# Side-chain changes in a nanobody against a four helix bundle protein

The nanobody covers a patch of a four helix bundle protein where the target's N-terminal loop meets helical stretches from the beginning, middle and end of the chain. This surface mixes aromatic and aliphatic side chains with lysines, an arginine and small polar residues. All structures and binding outcomes here are computed predictions, and none has been measured in an experiment.

Target sequence: MSSNFKDNFSKRVYDYAVNIINFTKKLPNDPNTQILARQLLRSGTSVTANITEAQAASSKKDYINFYLHALKSANETKLWLNLLKDTLDRFPVGVESIIDETIEISKILGASVITMKKSLQK

Starting nanobody (VHH) sequence: QLQLVESGGGLVQAGGSLRLSCTASGSIIEMGWFRQGPGKEREFVAYIAGESDTTYYADSVKGRFTISRDNAKNTLYLQMNSLKSEDTAVYYCAALSASDPGKEVWGKGTRVTVSS

Predicted starting complex, target first:
Amino acid sequence: MSSNFKDNFSKRVYDYAVNIINFTKKLPNDPNTQILARQLLRSGTSVTANITEAQAASSKKDYINFYLHALKSANETKLWLNLLKDTLDRFPVGVESIIDETIEISKILGASVITMKKSLQK
Amino acid sequence: QLQLVESGGGLVQAGGSLRLSCTASGSIIEMGWFRQGPGKEREFVAYIAGESDTTYYADSVKGRFTISRDNAKNTLYLQMNSLKSEDTAVYYCAALSASDPGKEVWGKGTRVTVSS
């Protein structure tokens, strides 16, 4: 159990990346699916990578930019997940749960970026 | 600078309810509740994200506790129902500052005691 706020959000996005990785392992091996799987893996793990980098940011602007990049990656991940959901013959186990978590993470990131930008303009 | 003040702690019988409050003096991107029981490390309870009101709960409190906020009062709430002796702890409010991104701010805590 994490004893501080930043570690808990970091753990949530880390678990998210693990879930993305495990989900891609379950996808069919046909060429089209594997192209989407690589895009999903890159964008989904980029969410976590950017939040991790934010913790070492050298300025407030850099911190916000890492959050913005994570948000862009989350939005891209939604696309890949929905394309996989809509094109596979069998519904992959866990895809709805990962889509829901991607949406929740993107809502957190979007709200955070807006609020941080407003605070810096003052 | 951002300051957090908790209130609402007290003594309650098992199965009872309490509502904790946390008022913030500044702009917040995310807020949450943590607790530290006797002889235990501080642990996460719940958080709520900024304007999205996206919530997240520790498994041990899911279904029993509800986090909410009143943006006009800049106040975070934790409604605690079906309380158990295991919920006995000092409850802390924590937040991420919007004006100093990445900075965590903590309240002094409010004590909750659940008697069996």

Residues are numbered sequentially along each chain, without an antibody numbering scheme. In the starting model, binder Glu30, Phe34, Tyr47, Leu96 and Glu104 gather around target Phe5. Binder Ile29 lies against target Ser112, Thr115 and Met116, while binder Ala49 and Thr54 meet target Ile108. In the binder's CDR3 loop, Pro101 rests on target Lys60, Tyr63 and Met116.

Each round makes one or more changes to the reference, the best design so far, and ranks the variant against it. The starting nanobody is the first reference.

Round 1. Ala49Ile, Leu96Phe and Ser99Glu together give a large predicted loss. In the reference, binder Ala49 touches target Ile108, binder Leu96 meets target Phe5 and Lys6, and the backbone of binder Ser99 hydrogen-bonds to target Lys60. All three replacements are bigger, so crowding is plausible, but the variant has no reliable bound structure and this round cannot apportion the blame. None is kept.

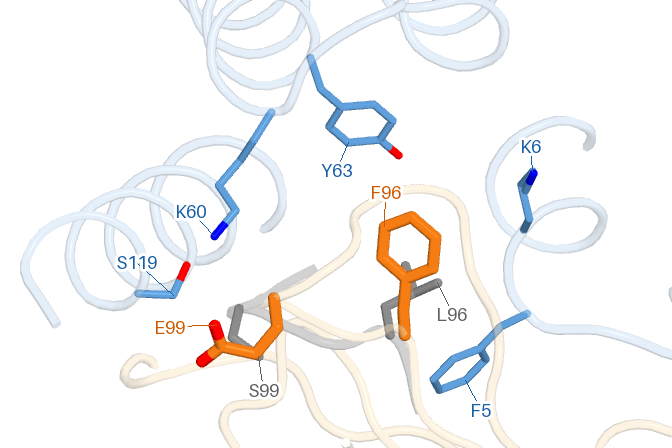
Leu96Phe and Ser99Glu near target Phe5, Lys6, Lys60 and Tyr63, with old side chains in gray, new ones in orange and target residues in blue. These views use one predicted model apiece and draw its polar contacts as dashes; a bond that most other predictions lack is treated as absent in the text.

Round 2. Ile28Thr is computed to be favorable and enters the reference. Both side chains only graze target Thr115. Elsewhere, binder Ala94 gains contact with target Phe5, and binder Leu96 loses contact with target Lys6. A smaller, more polar residue may suit this peripheral position, though the contacts offer no clear explanation.

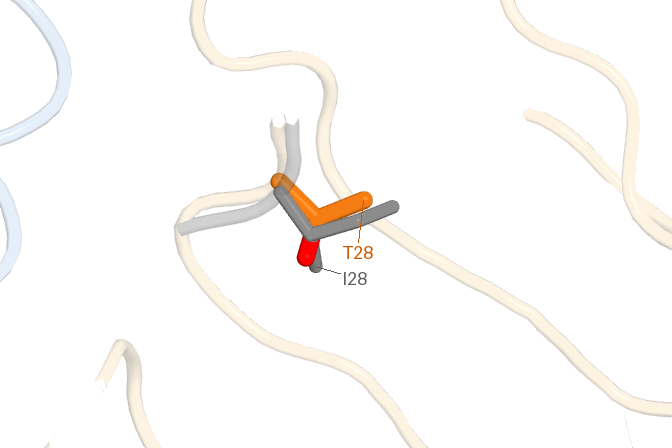
Ile28Thr on the binder, with no target residue near enough to be drawn.

Round 3. The combination of Ile29Leu, Ala49Gly and Ala98Val is predicted to be strongly deleterious and is dropped. The original residues all face one target helix: binder Ile29 meets its Ser112, Thr115 and Met116, binder Ala49 its Ile108, and binder Ala98 its Thr115. The variant cannot be placed with confidence. Shifting a branch, removing a methyl group and adding bulk may jointly spoil the fit along this helix.

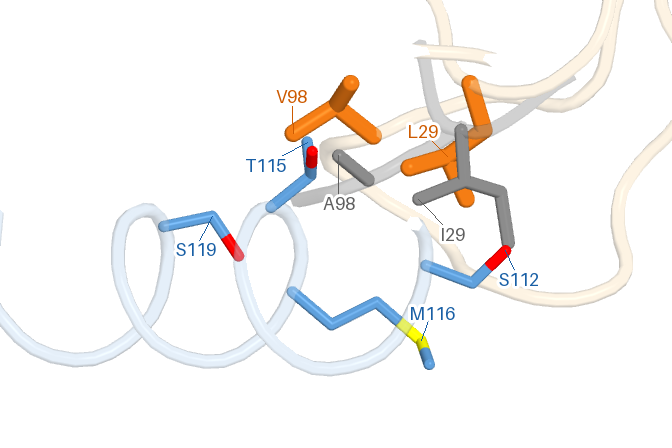
Ile29Leu and Ala98Val beside target Ser112, Thr115, Met116 and Ser119.

Round 4. Ser99Asp brings a large predicted loss, so serine stays. An acid near target Lys60 might look attractive, but the existing hydrogen bond uses the binder's backbone and therefore depends on loop shape. With aspartate, no dependable complex emerges. A carboxylate may disturb the loop, an inference also compatible with the glutamate in round 1.

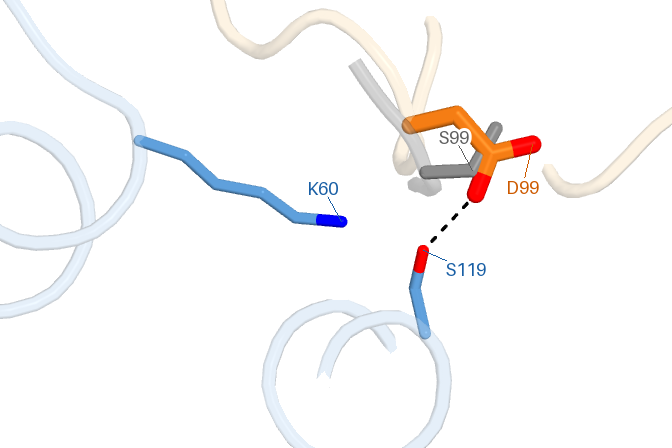
Ser99Asp with target Lys60 and Ser119.

Round 5. Glu51Gly is computed to be unfavorable and is set aside. The glutamate has no consistent partner on the target, and glycine merely brushes target Ala111, so direct contacts do not explain the result. The extra backbone freedom of glycine could carry a cost in this reference.

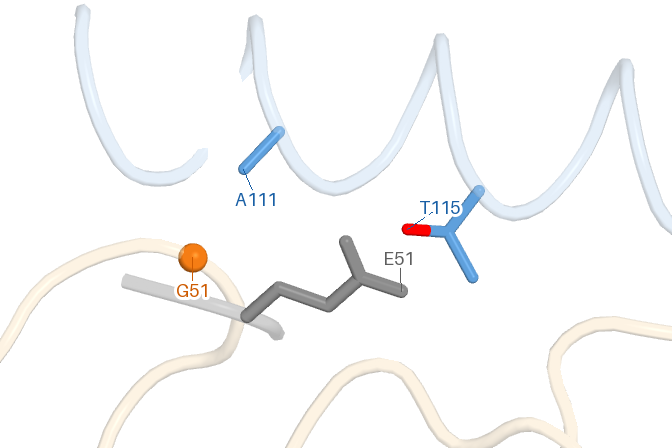
Glu51Gly near target Ala111 and Thr115.

Round 6. Making Gly32Phe, Ala95Val and Pro101Lys at once produces a large predicted loss, and the reference stands. Binder Gly32 and Ala95 lie just within reach of target Phe5, while binder Pro101 fits against target Lys60, Tyr63, Ile64 and Met116. The variant's placement is uncertain. Added bulk, loss of the rigid proline ring or a positive charge near target Lys60 could each contribute.

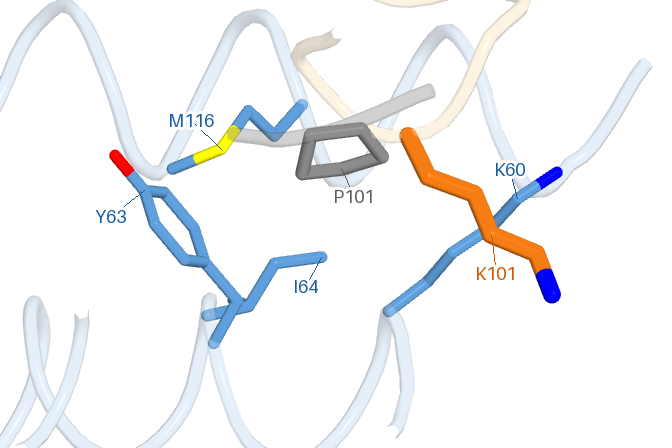
Pro101Lys, laid onto the earlier design's pose, with target Lys60, Tyr63, Ile64 and Met116.

Round 7. Ile29Ser is predicted to be deleterious and is not retained. Serine still touches target Ser112 and Thr115 but no longer reaches target Met116, and binder Ala94 loses target Phe5. New contacts appear, including a salt bridge from binder Glu51 to target Lys118, without making up the difference. This suggests that position 29 needs enough length and nonpolar surface to cover the methionine.

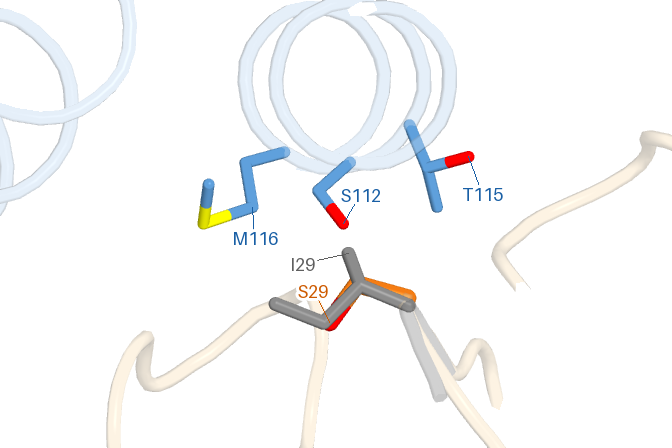
Ile29Ser facing target Ser112, Thr115 and Met116.

Round 8. Pro101Phe is computed to be strongly unfavorable, so proline remains. Its compact ring sits against target Lys60, Tyr63, Ile64 and Met116, whereas the phenylalanine variant finds no convincing bound arrangement. Hydrophobic character alone seems insufficient here. Proline also restricts the backbone, which may help hold CDR3 in shape.

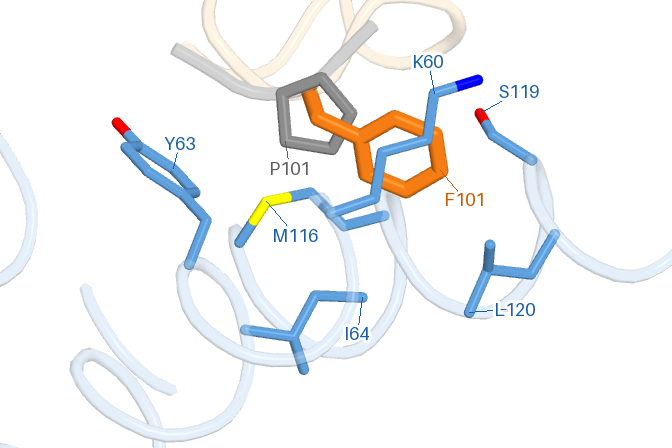
Pro101Phe among target Lys60, Tyr63, Ile64 and Met116.

Round 9. Met31Leu gives a predicted loss and is discarded. Either residue makes only glancing contact with target Phe5, leaving no obvious cause at the interface. The flexible, unbranched methionine may fit better within the nanobody itself.

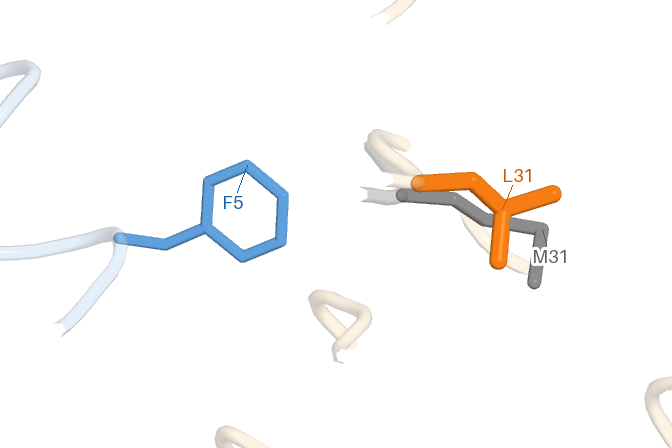
Met31Leu near target Phe5.

Round 10. Leu96Phe, now on its own, is predicted to be strongly deleterious. Leucine lies against target Phe5 in the reference, and the variant yields no trustworthy complex. Aromatic rings often pair well, but this space may be too tight for another. Leucine stays, and its replacement could have been enough to cause the loss in round 1.

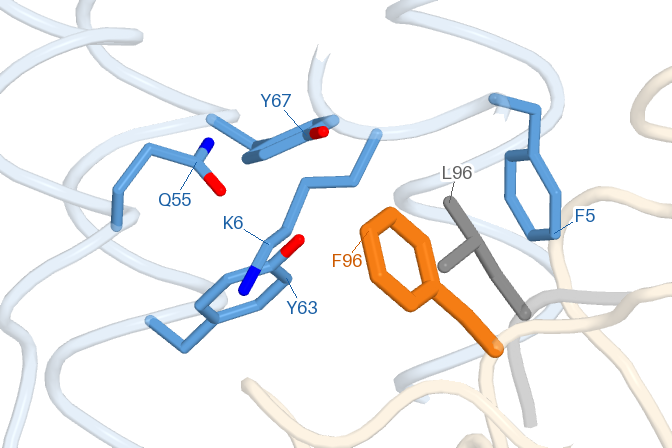
Leu96Phe with target Phe5, Lys6, Gln55, Tyr63 and Tyr67.

Round 11. Ala94Val results in a predicted loss, leaving alanine in place. Both residues contact target Phe5, and the variant even adds contacts from binder Tyr47 to target Ile108 and from binder Leu96 to target Lys6. These do not account for the outcome, though valine's branch might strain the local packing. More contacts need not mean a better design.

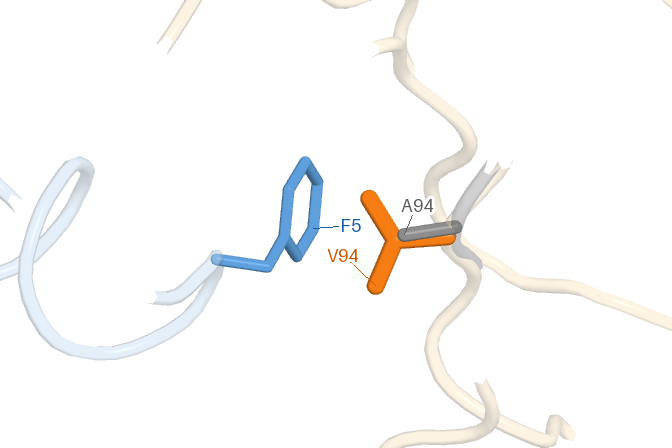
Ala94Val beside target Phe5.

Round 12. Glu30Ile gives a predicted gain and is carried forward. In the current reference, glutamate only skims target Phe5 and Ile108, while isoleucine settles against the phenylalanine ring. Binder Phe44 also gains a hydrogen bond to target Ser2, backbone to backbone. Burying a carboxylate costs it favorable interactions with water, so a hydrocarbon side chain probably suits this nonpolar patch better.

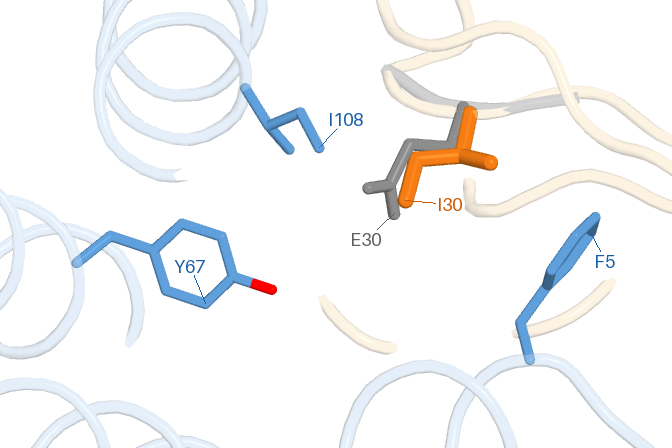
Glu30Ile with target Phe5, Tyr67 and Ile108.

Round 13. Ile29Arg is predicted to be beneficial, and this variant becomes the reference. Arginine preserves the contacts with target Ser112, Thr115 and Met116, leans on target Tyr63, and hydrogen-bonds to target Tyr63 and Tyr67. Its aliphatic stem apparently stands in for isoleucine while its polar tip reaches new partners. In addition, binder Tyr47 meets target Ile108, and the backbone of binder Ala98 hydrogen-bonds to target Ser119.

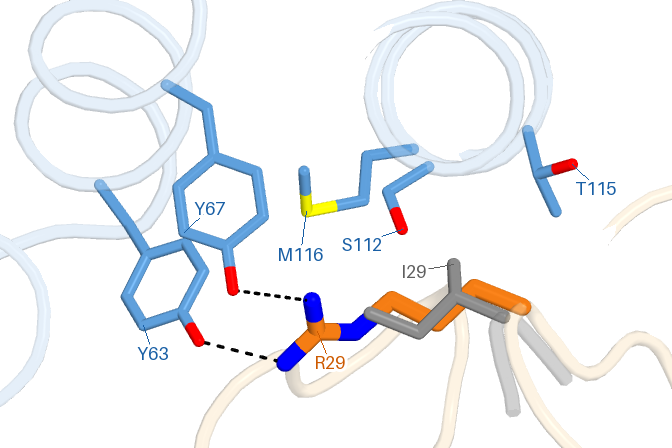
Ile29Arg with target Tyr63, Tyr67, Ser112, Thr115 and Met116.

Round 14. Pro101Phe, repeated on the updated reference, is computed to be unfavorable, though less severely than before. This time the complex can be modelled: phenylalanine keeps proline's contacts with target Lys60, Tyr63 and Met116 and adds target Ile64. However, binder Arg29 loses target Ser112, and binder Ala98 loses target Thr115. The bigger ring may reshape the loop at its neighbors' expense, and proline is retained.

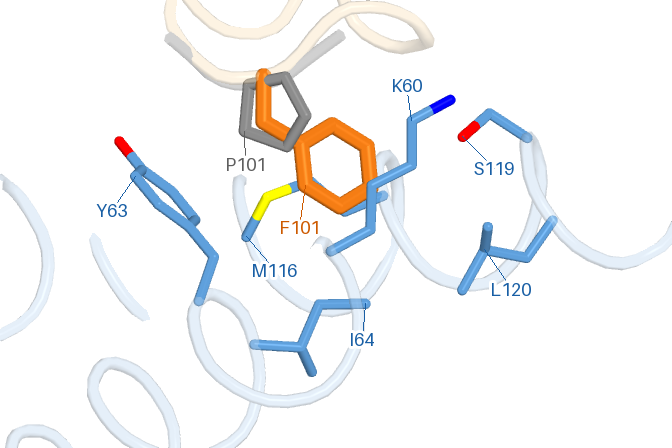
Pro101Phe near target Lys60, Tyr63, Ile64, Met116, Ser119 and Leu120.

Round 15. With Thr54His comes a large predicted loss, and the reference is unchanged. Threonine rests on target Ile108, whereas histidine contacts target Lys107 instead. The small, branched threonine probably supplies a close nonpolar fit that the larger, polar imidazole cannot reproduce.

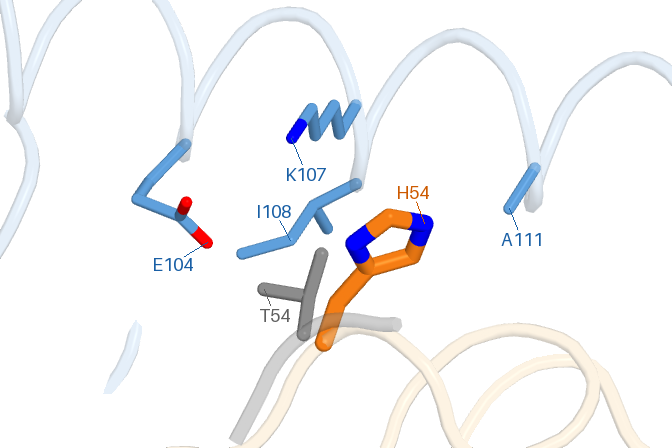
Thr54His beside target Glu104, Lys107, Ile108 and Ala111.

Round 16. Met31Ile is predicted to be deleterious, so methionine stays. Contact with target Phe5 remains marginal, but binder Arg29 loses its contact with target Thr115. Taken with round 9, this suggests that methionine supports the neighboring binder loop in a way that neither branched substitute matches.

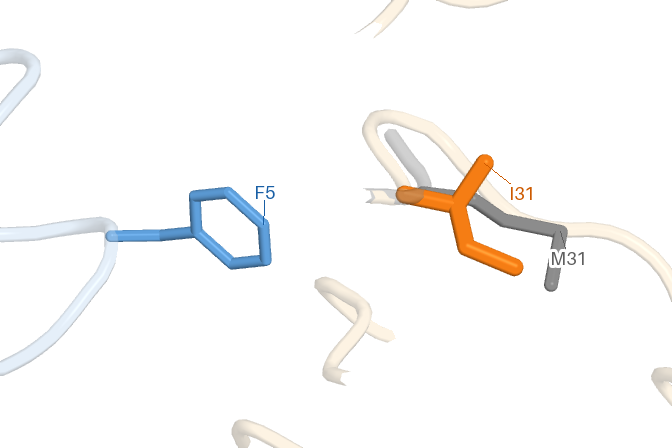
Met31Ile near target Phe5.

Round 17. Arg29Tyr, Ile30Leu and Glu51Gly together are computed to be favorable, and all are kept. Binder Tyr29 retains the hydrogen bond to target Tyr63, trades the one to target Tyr67 for packing, and still covers target Ser112, Thr115 and Met116. Binder Leu30 takes over the contact with target Phe5, and binder Gly51 grazes target Ala111, where glutamate had no steady partner. Elsewhere, binder Thr54, Leu96 and Ala98 gain target Glu104, Lys6 and Met116, respectively, while the contacts that binder Phe44, Tyr47 and Ala98 acquired in rounds 12 and 13 disappear. Tyrosine's ring and hydroxyl plausibly suit this partly aromatic, partly polar site, but no single change can take the credit. Glu51Gly alone is a predicted loss in round 5, so it may either help in this setting or be outweighed.

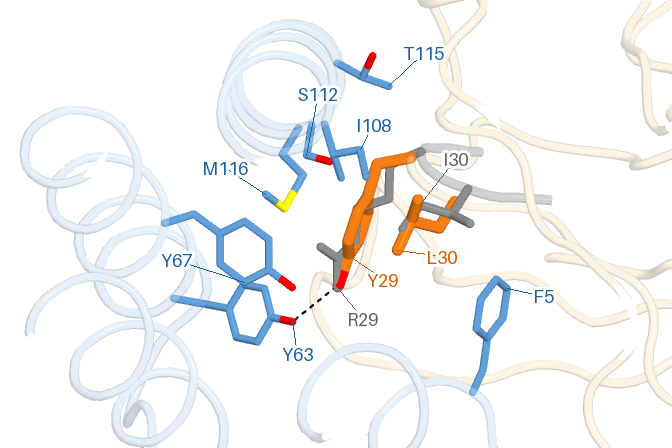
Arg29Tyr and Ile30Leu with target Phe5, Tyr63, Tyr67, Ile108, Ser112, Thr115 and Met116.

The best design overall is the variant from round 17, which differs from the start by Ile28Thr, Ile29Tyr, Glu30Leu and Glu51Gly. It represents a large predicted gain over the starting nanobody, and its interface is modelled with confidence.

Final nanobody sequence: QLQLVESGGGLVQAGGSLRLSCTASGSTYLMGWFRQGPGKEREFVAYIAGGSDTTYYADSVKGRFTISRDNAKNTLYLQMNSLKSEDTAVYYCAALSASDPGKEVWGKGTRVTVSS

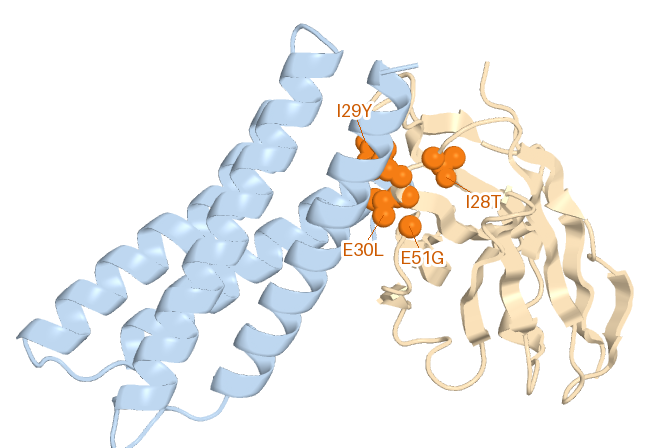
The whole final complex, with the target in pale blue, the binder in pale orange and side chains that differ from the start as orange spheres.

The predictions favor a binder that surrounds target Phe5 with closely fitted, largely nonpolar side chains: isoleucine or leucine at position 30, alanine at 94 and leucine at 96, alongside Phe34 and Tyr47. Hydrogen bonds border this cluster, from binder Arg42 and Glu104 to the target's N-terminal backbone and from binder Tyr47 to target Arg12, although no round tests them.

At binder position 29, they favor a long side chain with a polar end, such as arginine or tyrosine, that covers target Met116 and hydrogen-bonds to target Tyr63. Elsewhere in the binder, they prefer threonine at 54 against target Ile108, serine at 99 and proline at 101 near target Lys60, and threonine at 28 and methionine at 31 at the margins of contact.

The changes to avoid, on these predictions, are extra bulk at binder positions 54, 94, 96 and 101, an acid at 30 or 99, a branched replacement at 31, and a side chain as short as serine at 29. Among the positions tested singly, only 29 is predicted to reward a much longer reach.